# Substitutions in a nanobody against a SIMPL domain-containing protein

The target is a SIMPL domain-containing protein from Bdellovibrionales: MKKTIAALILTFATCIAHADDRLIIVSGSAEKGLDPNMVIMNVEVWSKATTAKQAQQLAATQYKQVKKTFDDFKIKKEDIQTDNYSLNPEYIYDQKTQQNKMVGFRVVNNVLVTFRNVADAGNFLDALVVEKKGTDSGVNVNNINWDSDQRQRVETAALADAVHSAKAKAEEIAKAAGVKIKNVARISHGASAIRPPMPMNRGFAMKAMAAGDSAPTELSGGQIKVRVEVTAEYEIN

The starting nanobody binder, numbered sequentially along its chain like the target, is: QVQLVESGGGLVQPGRSLRLSCAASGYDFGHAFVAWYRQAPGKQRELVASIFGRRFTQYADSVKGRFTISRDNGKNTVYLQMNSLKPEDTAVYYCNVVLKNYWGQGTQVTVSS

The predicted pose of the binder on its target:
């Protein structure tokens, strides 16, 4: 009976004394610039033919030429990633019968390529997309994204600046409120990669990005912008 | 030493055309990522068009169908053909080598009656 009463008092006092009443809660952010040192490209190899087998053979022949270009530019195997491969019947609308008529098959082979010699990326791109006289196969480069293998390091460095930003805000609030910051109660962060590398092989973007209709890359002054954000809770007197 | 020199700006009436040129020295445009930006008074600089390699071009929505970016590697020059000019196209136009962040000094384009 006496031990139970003492335990209840200690639990109650602990709950009452904790931080709920006296906090300043702020967010801080930082942004750092990062020079691109790689580019990620969606390389689309396509073909069409009256039979599925012929379409697949045309696509394989076209991909062999693409692979030769990868070898000529010394692209490592780990920098080549198959995104998807599809084989689909093609249809046209027949006005006489008011029905779709199957006219053959189309192969699409999407490959993500990381190109690490960014100064030479224009030559690589031009070598991939060679003019062709025929219309039964080809290569498109969809979605060109600039990135850096230093992104994580820069993001980590930006976290310190984001915490400093939060602390500066909390100090100004404390000053205006006539209180003093006692200590840090909690810090949390959500990594906010402002410009994550995204293969832009989504429907409209793929078509719009083929043959040079791509949206502008997300560079500012020639740099990738890495932004991080933290939330900080400061106990006050 | 890298220099980018824009030219071809001027005062024109709405509906007319201009061709801007950006000539480089000390840098080979060849296959580089080159862009045209513009800045109107009191506004932020905005991307207008870009070219990467020989034929991968992009355009701002506000100029698509009216402006054409191109390059002539024999002259180490990038062009911006501006057709159907509107008063809202009035700005200083800048040439930029995107990955190196090289800029020209700009050329003024003024579209007014």
């Amino acid at each position: 009976m006496k031990k139970t009463i003492a335990a209840l008092i200690l639990t109650f006092a602990t709950c009452i004394a904790h931080a709920d009443d006296r906090l300043i809660i702020v967010s801080g952010s930082a942004e750092k610039g990062l020079d691109p040192n790689m580019v990620i490209m969606n390389v689309e190899v396509w073909s069409k033919a009256t039979t599925a087998k012929q379409a697949q053979q045309l696509a394989a022949t076209q991909y062999k030429q693409v692979k030769k270009t990868f070898d000529d530019f010394k692209i490592k195997k780990e920098d080549i990633q198959t995104d998807n491969y599809s084989l689909n019947p093609e249809y046209i609308y027949d006005q006489k019968t008011q029905q779709n008529k199957m006219v053959g098959f189309r192969v699409v082979n999407n490959v993500l390529v990381t190109f690490r010699n960014v100064a030479d990326a224009g030559n690589f791109l031009d070598a991939l997309v060679v003019e062709k006289k025929g219309t039964d196969s080809g290569v498109n480069v969809n979605n060109i994204n600039w990135d850096s293998d230093q992104r994580q390091r820069v993001e980590t460095a930006a976290l310190a600046d984001a915490v400093h930003s939060a602390k500066a805000k909390a100090e100004e609030i404390a000053k205006a409120a006539g209180v003093k910051i006692k200590n840090v109660a909690r810090i949390s962060h959500g990594a906010s990669a402002i410009r994550p590398p995204m293969p832009m092989n989504r429907g409209f973007a793929m078509k719009a990005m083929a043959a040079g209709d791509s949206a502008p890359t997300e560079l500012s002054g020639g740099q990738i912008k890495v932004r991080v954000e933290v939330t900080a809770e400061y106990e006050i007197n | 030493q890298v220099q980018l020199v824009e030219s071809g700006g001027g005062l024109v009436q709405p509906g007319r055309s201009l061709r801007l040129s950006c000539a480089a020295s000390g840098y080979d445009f060849g296959h580089a990522f080159v862009a045209w930006y513009r800045q109107a008074p009191g506004k932020q600089r905005e991307l207008v068009a870009s070219i990467f390699g020989r034929r991968f071009t992009q355009y701002a929505d506000s100029v698509k169908g009216r402006f054409t970016i191109s390059r002539d590697n024999g002259k180490n020059t990038v062009y911006l053909q501006m057709n159907s000019l509107k008063p809202e196209d009035t700005a200083v136009y800048y040439c930029n080598v995107v990955l190196k962040n090289y800029w020209g000094q700009g050329t003024q384009v003024t579209v007014s009656s």

All structures and binding outcomes here are computational predictions, and none has been measured.

1. Does a mutant with proline in place of Phe33 outperform the starting binder? Result: Yes, it is predicted to bind better. In the binder's CDR1, phenylalanine rests against target Trp146 and Thr217, while proline keeps only Trp146. The binder shifts, losing the hydrogen bond from its His31 to target Asn123 but gaining a salt bridge from its Arg55 to target Glu131. The smaller, rigid ring may let it settle more favorably. This mutant becomes the parent sequence.

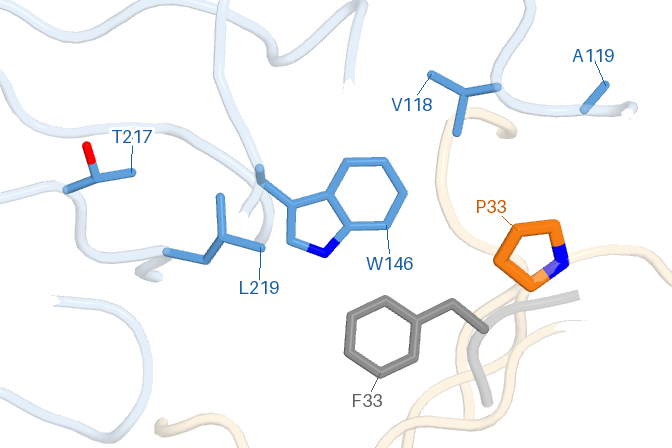
Proline in place of Phe33 near target Trp146 and Thr217, with the old side chain gray, the new one orange and target residues blue. Throughout, dashed lines are the polar contacts of just the one model drawn; some don't hold up in repeat predictions, and the text doesn't count them.

2. If the binder carried leucine in place of Phe52 and arginine in place of Gln58, would binding get stronger? Result: Yes, much stronger in the model. Both sit in CDR2, and the pose moves again. Leucine keeps target Leu125 and trades Val39, Ile144 and Trp146 for Gly122 and Pro216. Where glutamine bonded to target Ile144, arginine lies along the loop from Asp213 to Thr217, hydrogen bonding to the backbone of Ala215 and Pro216. Both substitutions enter the parent sequence, their separate contributions unresolved.

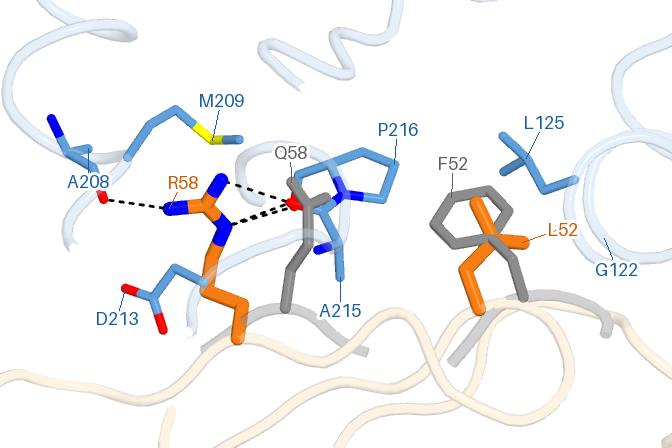
Leucine in place of Phe52 and arginine in place of Gln58, with target Gly122, Leu125, Asp213, Ala215 and Pro216.

3. Would tyrosine in place of Ser50 make a stronger or weaker binder? Result: Much weaker, by prediction. This CDR2 serine only grazes target Ala215 and Pro216, and tyrosine makes similarly faint contact with Ile144 and Trp146. The binder shifts, its Leu52 leaving target Pro216 and its Leu47 leaving Glu218. The large ring probably crowds the space that the target loop needs.

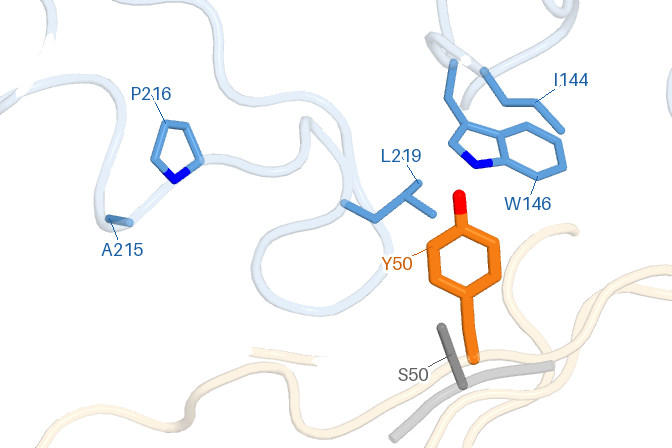
Tyrosine in place of Ser50, with target Ile144, Trp146, Ala215 and Pro216.

4. Would glutamine in place of Arg58 be worth keeping? Result: No, predicted binding declines sharply. Glutamine merely brushes target Ser214 and Pro216, without arginine's hydrogen bonds to the loop, and the binder's Thr57 loses its backbone pairing with Ser214. This lone reversal shows that Arg58 matters when Leu52 is present, probably because its long side chain and hydrogen bond donors secure the loop.

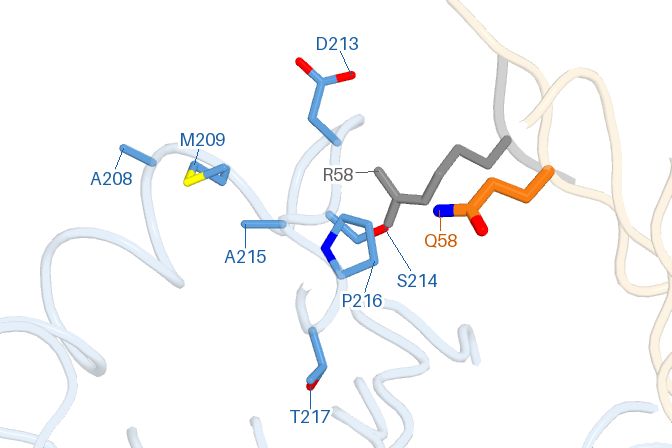
Glutamine in place of Arg58, with the target loop from Asp213 to Thr217.

5. Is arginine in place of Thr57 likely to gain or lose affinity? Result: Likely neither; predicted affinity holds. Both residues pair with target Ser214 and Ala215 through the CDR2 backbone, which plausibly explains why such different side chains are tolerated. The parent sequence keeps threonine.

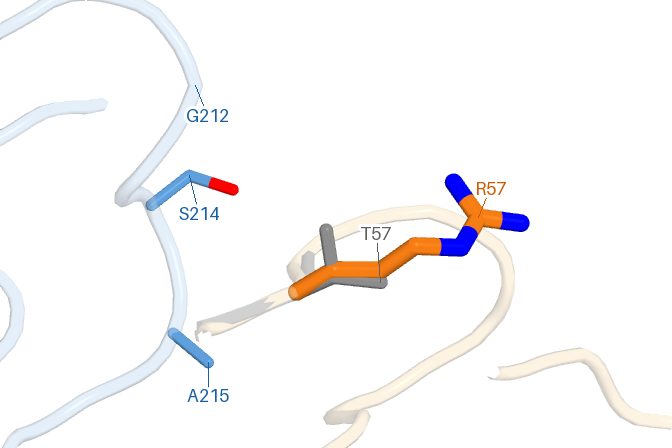
Arginine in place of Thr57, with target Gly212, Ser214 and Ala215.

6. Relative to the parent sequence, would lysine in place of Ala32 and phenylalanine in place of Arg55 raise or lower binding? Result: Raise it, the model predicts. In CDR1, alanine has no steady contact and lysine just reaches target Ala119. In CDR2, phenylalanine keeps arginine's contact with target Val129, adds Asp126 and hydrogen bonds to that aspartate through its backbone. An aromatic ring may cover this helix surface well, though neither substitution is tested alone. Both join the parent sequence.

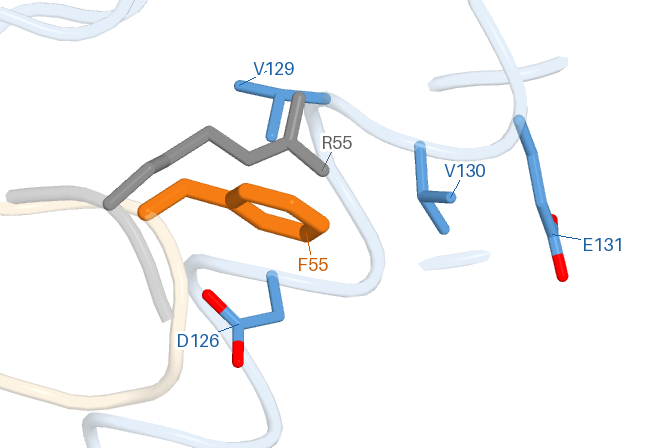
Phenylalanine in place of Arg55, with target Asp126, Val129, Val130 and Glu131.

7. Does a mutant with threonine in place of Arg54 and asparagine in place of Leu99 outperform the parent sequence? Result: No, its predicted binding is far poorer. Threonine in CDR2 keeps the backbone bond to target Asp126 and adds one from its side chain. In CDR3, asparagine abandons leucine's partners, target Val118 and Trp146, for Pro36, and the pose shifts. Putting a polar amide at that hydrophobic patch is a plausible cause, although threonine may contribute.

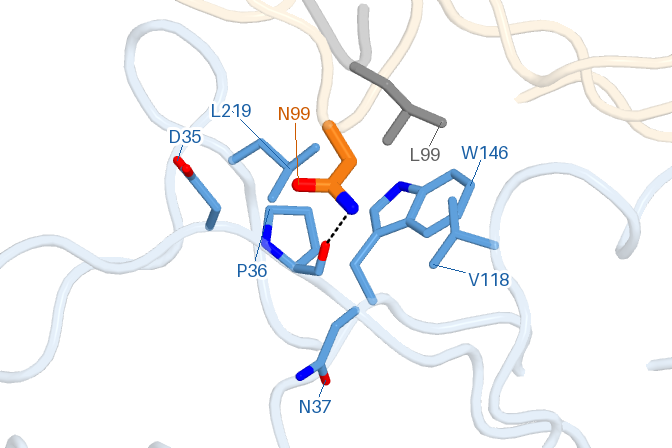
Asparagine in place of Leu99, with target Pro36, Val118 and Trp146.

8. If the binder carried aspartate in place of Leu52, would binding get stronger? Result: No, it is predicted to weaken greatly. Leucine now nestles among target Gly122, Leu125, Trp146 and Pro216. The mutant cannot be placed reliably on the target, so its contacts are unknown, but burying a negative charge among these nonpolar residues is probably costly.

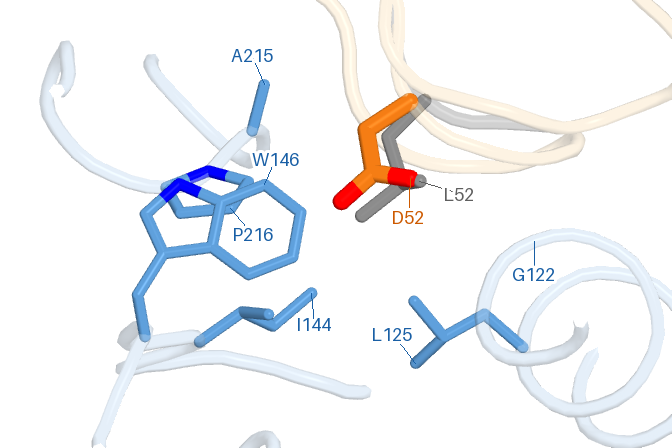
Aspartate in place of Leu52, laid onto the parent sequence's pose beside target Gly122, Leu125, Trp146 and Pro216.

9. Would threonine in place of Gly53 and serine in place of Thr57 make a stronger or weaker binder? Result: Far weaker, as modelled. Glycine in CDR2 skims target Gly122 and Asp126. Threonine presses against both and hydrogen bonds to Asp126, but the binder's Arg54 and Phe55 lose their backbone bonds to that aspartate. Serine keeps the pairing with target Ser214 and loses Ala215. A side chain at 53 may disturb the turn, though either substitution could be responsible.

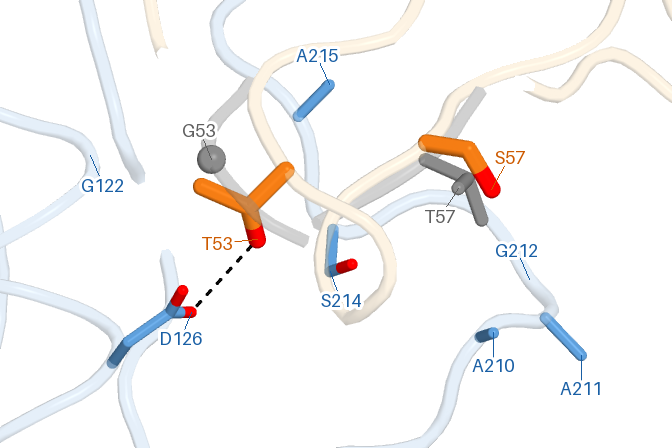
Threonine in place of Gly53 and serine in place of Thr57, with target Gly122, Asp126, Ser214 and Ala215.

10. Would glycine in place of Pro33 and tyrosine in place of Arg58 be worth keeping? Result: No, computed binding declines. Glycine gives up proline's contact with target Trp146, and the pose shifts. Tyrosine lies against target Ala215 and Pro216, but lacks arginine's hydrogen bonds to their backbone and the salt bridge that arginine now makes with Asp213. Either loss could account for the decline.

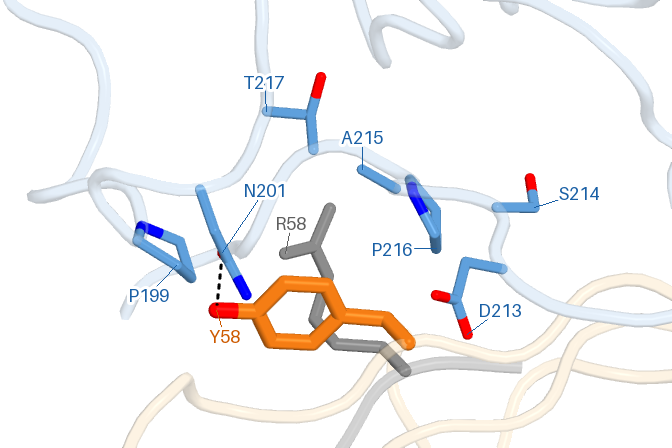
Tyrosine in place of Arg58, with target Asp213, Ala215, Pro216 and Thr217.

11. Is lysine in place of Asn101 likely to gain or lose affinity? Result: It is predicted to lose a great deal. Both side chains at this CDR3 position touch target Gly221, and no other contact changes. The contacts do not explain the drop.

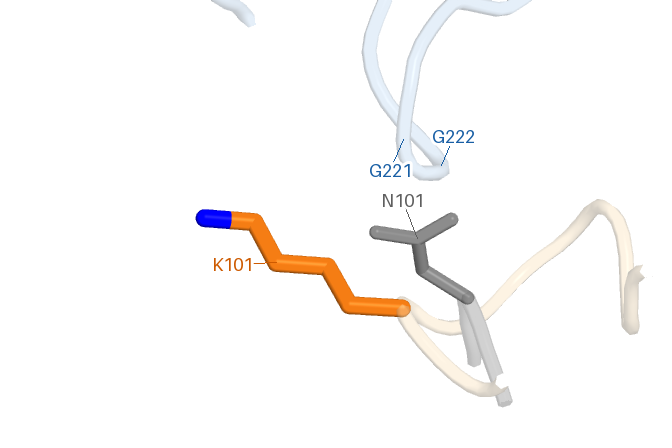
Lysine in place of Asn101, with target Gly221 and Gly222.

12. Relative to the parent sequence, would tyrosine in place of Phe56 and asparagine in place of Arg58 raise or lower binding? Result: Lower it considerably, the model suggests. Tyrosine in CDR2 keeps phenylalanine's contacts with target Leu125, Val141 and Ile144, but loses Val129 and Ser214. Asparagine only grazes target Ala211, and the binder shifts. Losing arginine's hold on the loop could be enough, so the effect of tyrosine's hydroxyl remains unclear.

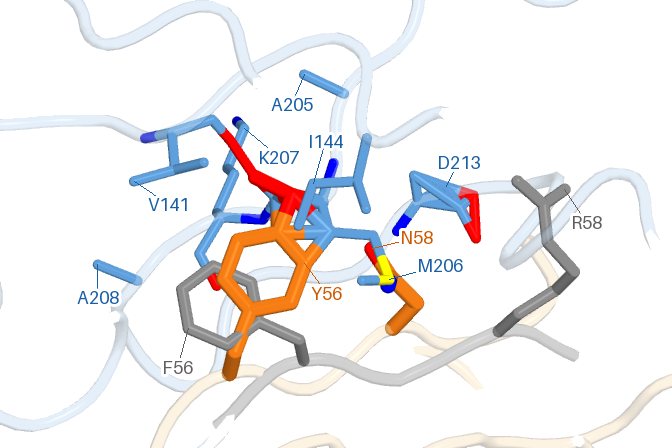
Tyrosine in place of Phe56 and asparagine in place of Arg58, with target Val141, Ile144 and Asp213.

13. Does a mutant with proline in place of Thr57 and phenylalanine in place of Leu99 outperform the parent sequence? Result: No, it falls far behind in predicted binding. Proline has no backbone NH to donate, and the pairing with target Ser214 and Ala215 disappears. Phenylalanine keeps target Val118 but swaps Trp146 for Ala119 as the pose moves. The broken pairing and the extra bulk may both hurt.

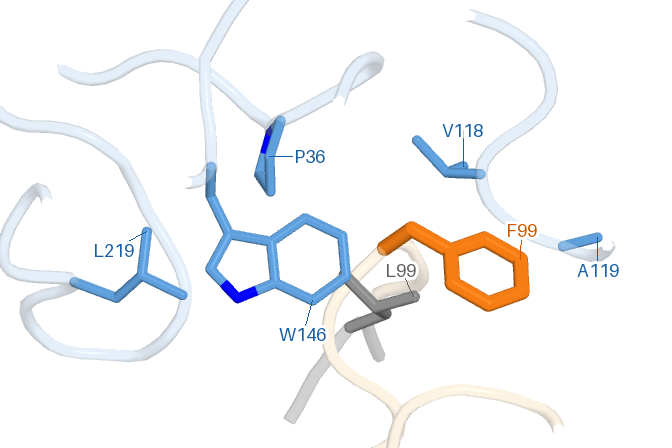
Phenylalanine in place of Leu99, with target Val118, Ala119 and Trp146.

14. If the binder carried leucine in place of Phe56 and asparagine in place of Arg58, would binding get stronger? Result: No, modelled binding weakens sharply. Of phenylalanine's partners, leucine retains only target Ile144, while asparagine touches Ala215 without arginine's bonds. Leucine seems too small to span the hydrophobic patch, but its effect cannot be separated from the loss of Arg58.

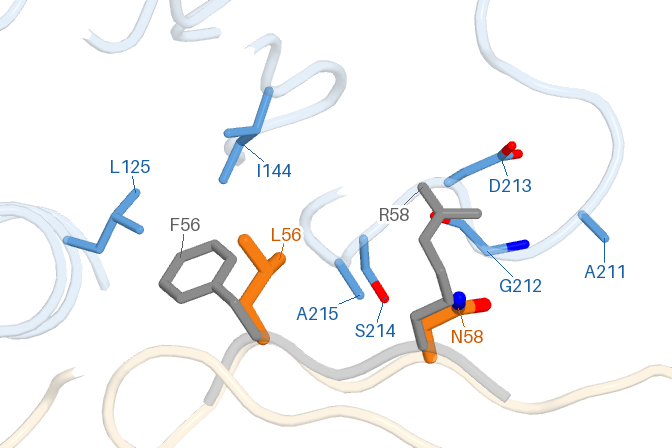
Leucine in place of Phe56 and asparagine in place of Arg58, with target Leu125, Ile144, Asp213 and Ala215.

15. Would arginine in place of Lys32 and leucine in place of Ser50 make a stronger or weaker binder? Result: A much weaker one, in the prediction. Arginine brushes target Ala119 just as lysine does, and leucine finds no steady partner. The pose shifts, separating the binder's Leu52 from target Pro216 and its Phe56 and Thr57 from Ser214. The resemblance to the tyrosine mutant at 50 suggests that bulk there is the problem.

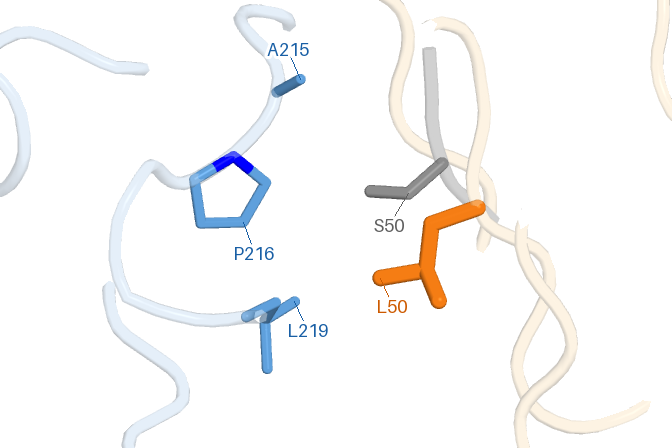
Leucine in place of Ser50, with target Ala215, Pro216 and Leu219.

16. Would lysine in place of His31 and lysine in place of Arg54 be worth keeping? Result: Not especially; predicted binding barely changes. In CDR1, Lys31 still touches target Gly122 and Asn123, exchanging histidine's hydrogen bond to Asn123 for a salt bridge with Asp126. Lys54 preserves the backbone bond to Asp126. One polar contact seems to stand in for another, and the parent sequence stays.

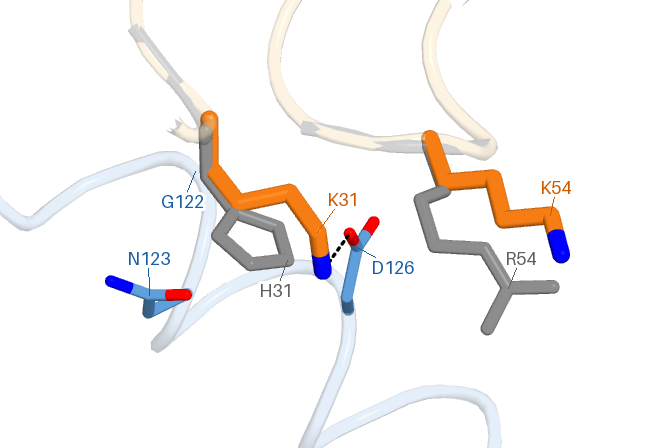
Lysine in place of His31 and of Arg54, with target Gly122, Asn123 and Asp126.

17. Is a mutant with aspartate in place of Thr57 and histidine in place of Arg58 likely to gain or lose affinity? Result: A large loss is predicted. The pose shifts and both residues leave the target's Asp213 to Thr217 stretch. Aspartate meets target Ala205 and Lys207, while histidine lies against Arg202, Gly203 and Phe204. These new contacts apparently cannot replace the original hold on the loop.

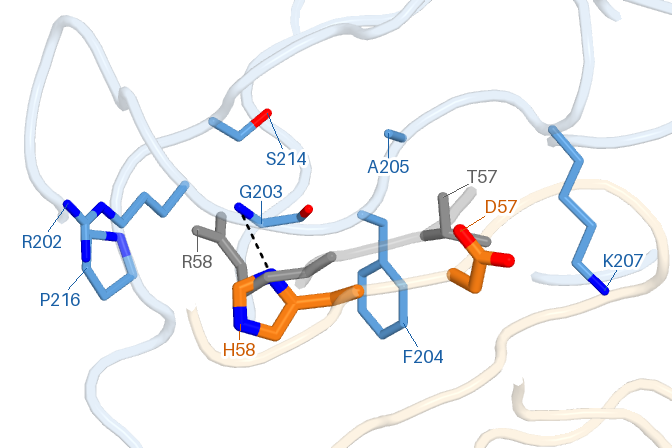
Aspartate in place of Thr57 and histidine in place of Arg58, with target Arg202, Gly203, Phe204, Ala205 and Lys207.

The best design is mutant 6, which carries Lys32, Pro33, Leu52, Phe55 and Arg58. It has a confidently modelled interface and is predicted to bind far better than the starting nanobody.

Its sequence is: QVQLVESGGGLVQPGRSLRLSCAASGYDFGHKPVAWYRQAPGKQRELVASILGRFFTRYADSVKGRFTISRDNGKNTVYLQMNSLKPEDTAVYYCNVVLKNYWGQGTQVTVSS

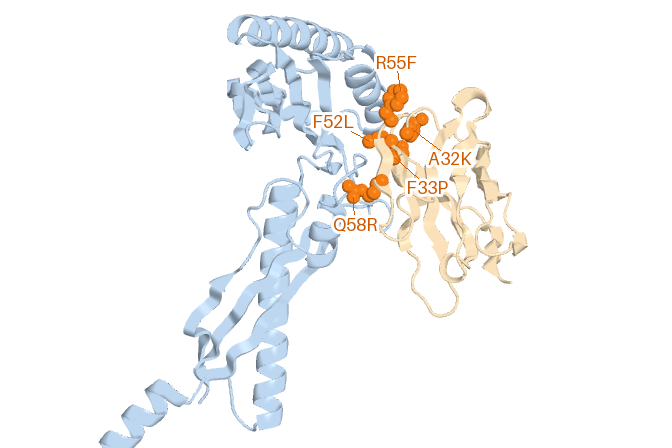
The final complex, with the target pale blue, the binder pale orange and side chains that differ from the start as orange spheres.

For this target, the predictions favor a binder whose CDR2 covers a hydrophobic surface while holding the neighboring loop. Binder Leu52 and Phe56 supply nonpolar side chains around target Leu125, with Pro33 and Leu99 against Trp146 and Phe55 against Val129. On the loop, they favor arginine at binder position 58, which reaches target Asp213 and the backbone of Ala215 and Pro216, and a residue at 57 whose backbone can pair with Ser214 and Ala215. Along the helix, the backbone of binder positions 54 and 55 bonds to target Asp126, and lysines at 31 and 54 are tolerated together.

The predictions argue against bulk at binder position 50, a negative charge at 52, glutamine at 58 and lysine at 101. With less certainty, since the evidence comes from paired substitutions, they also favor keeping Gly53, Phe56 and Leu99 and avoiding proline at 57.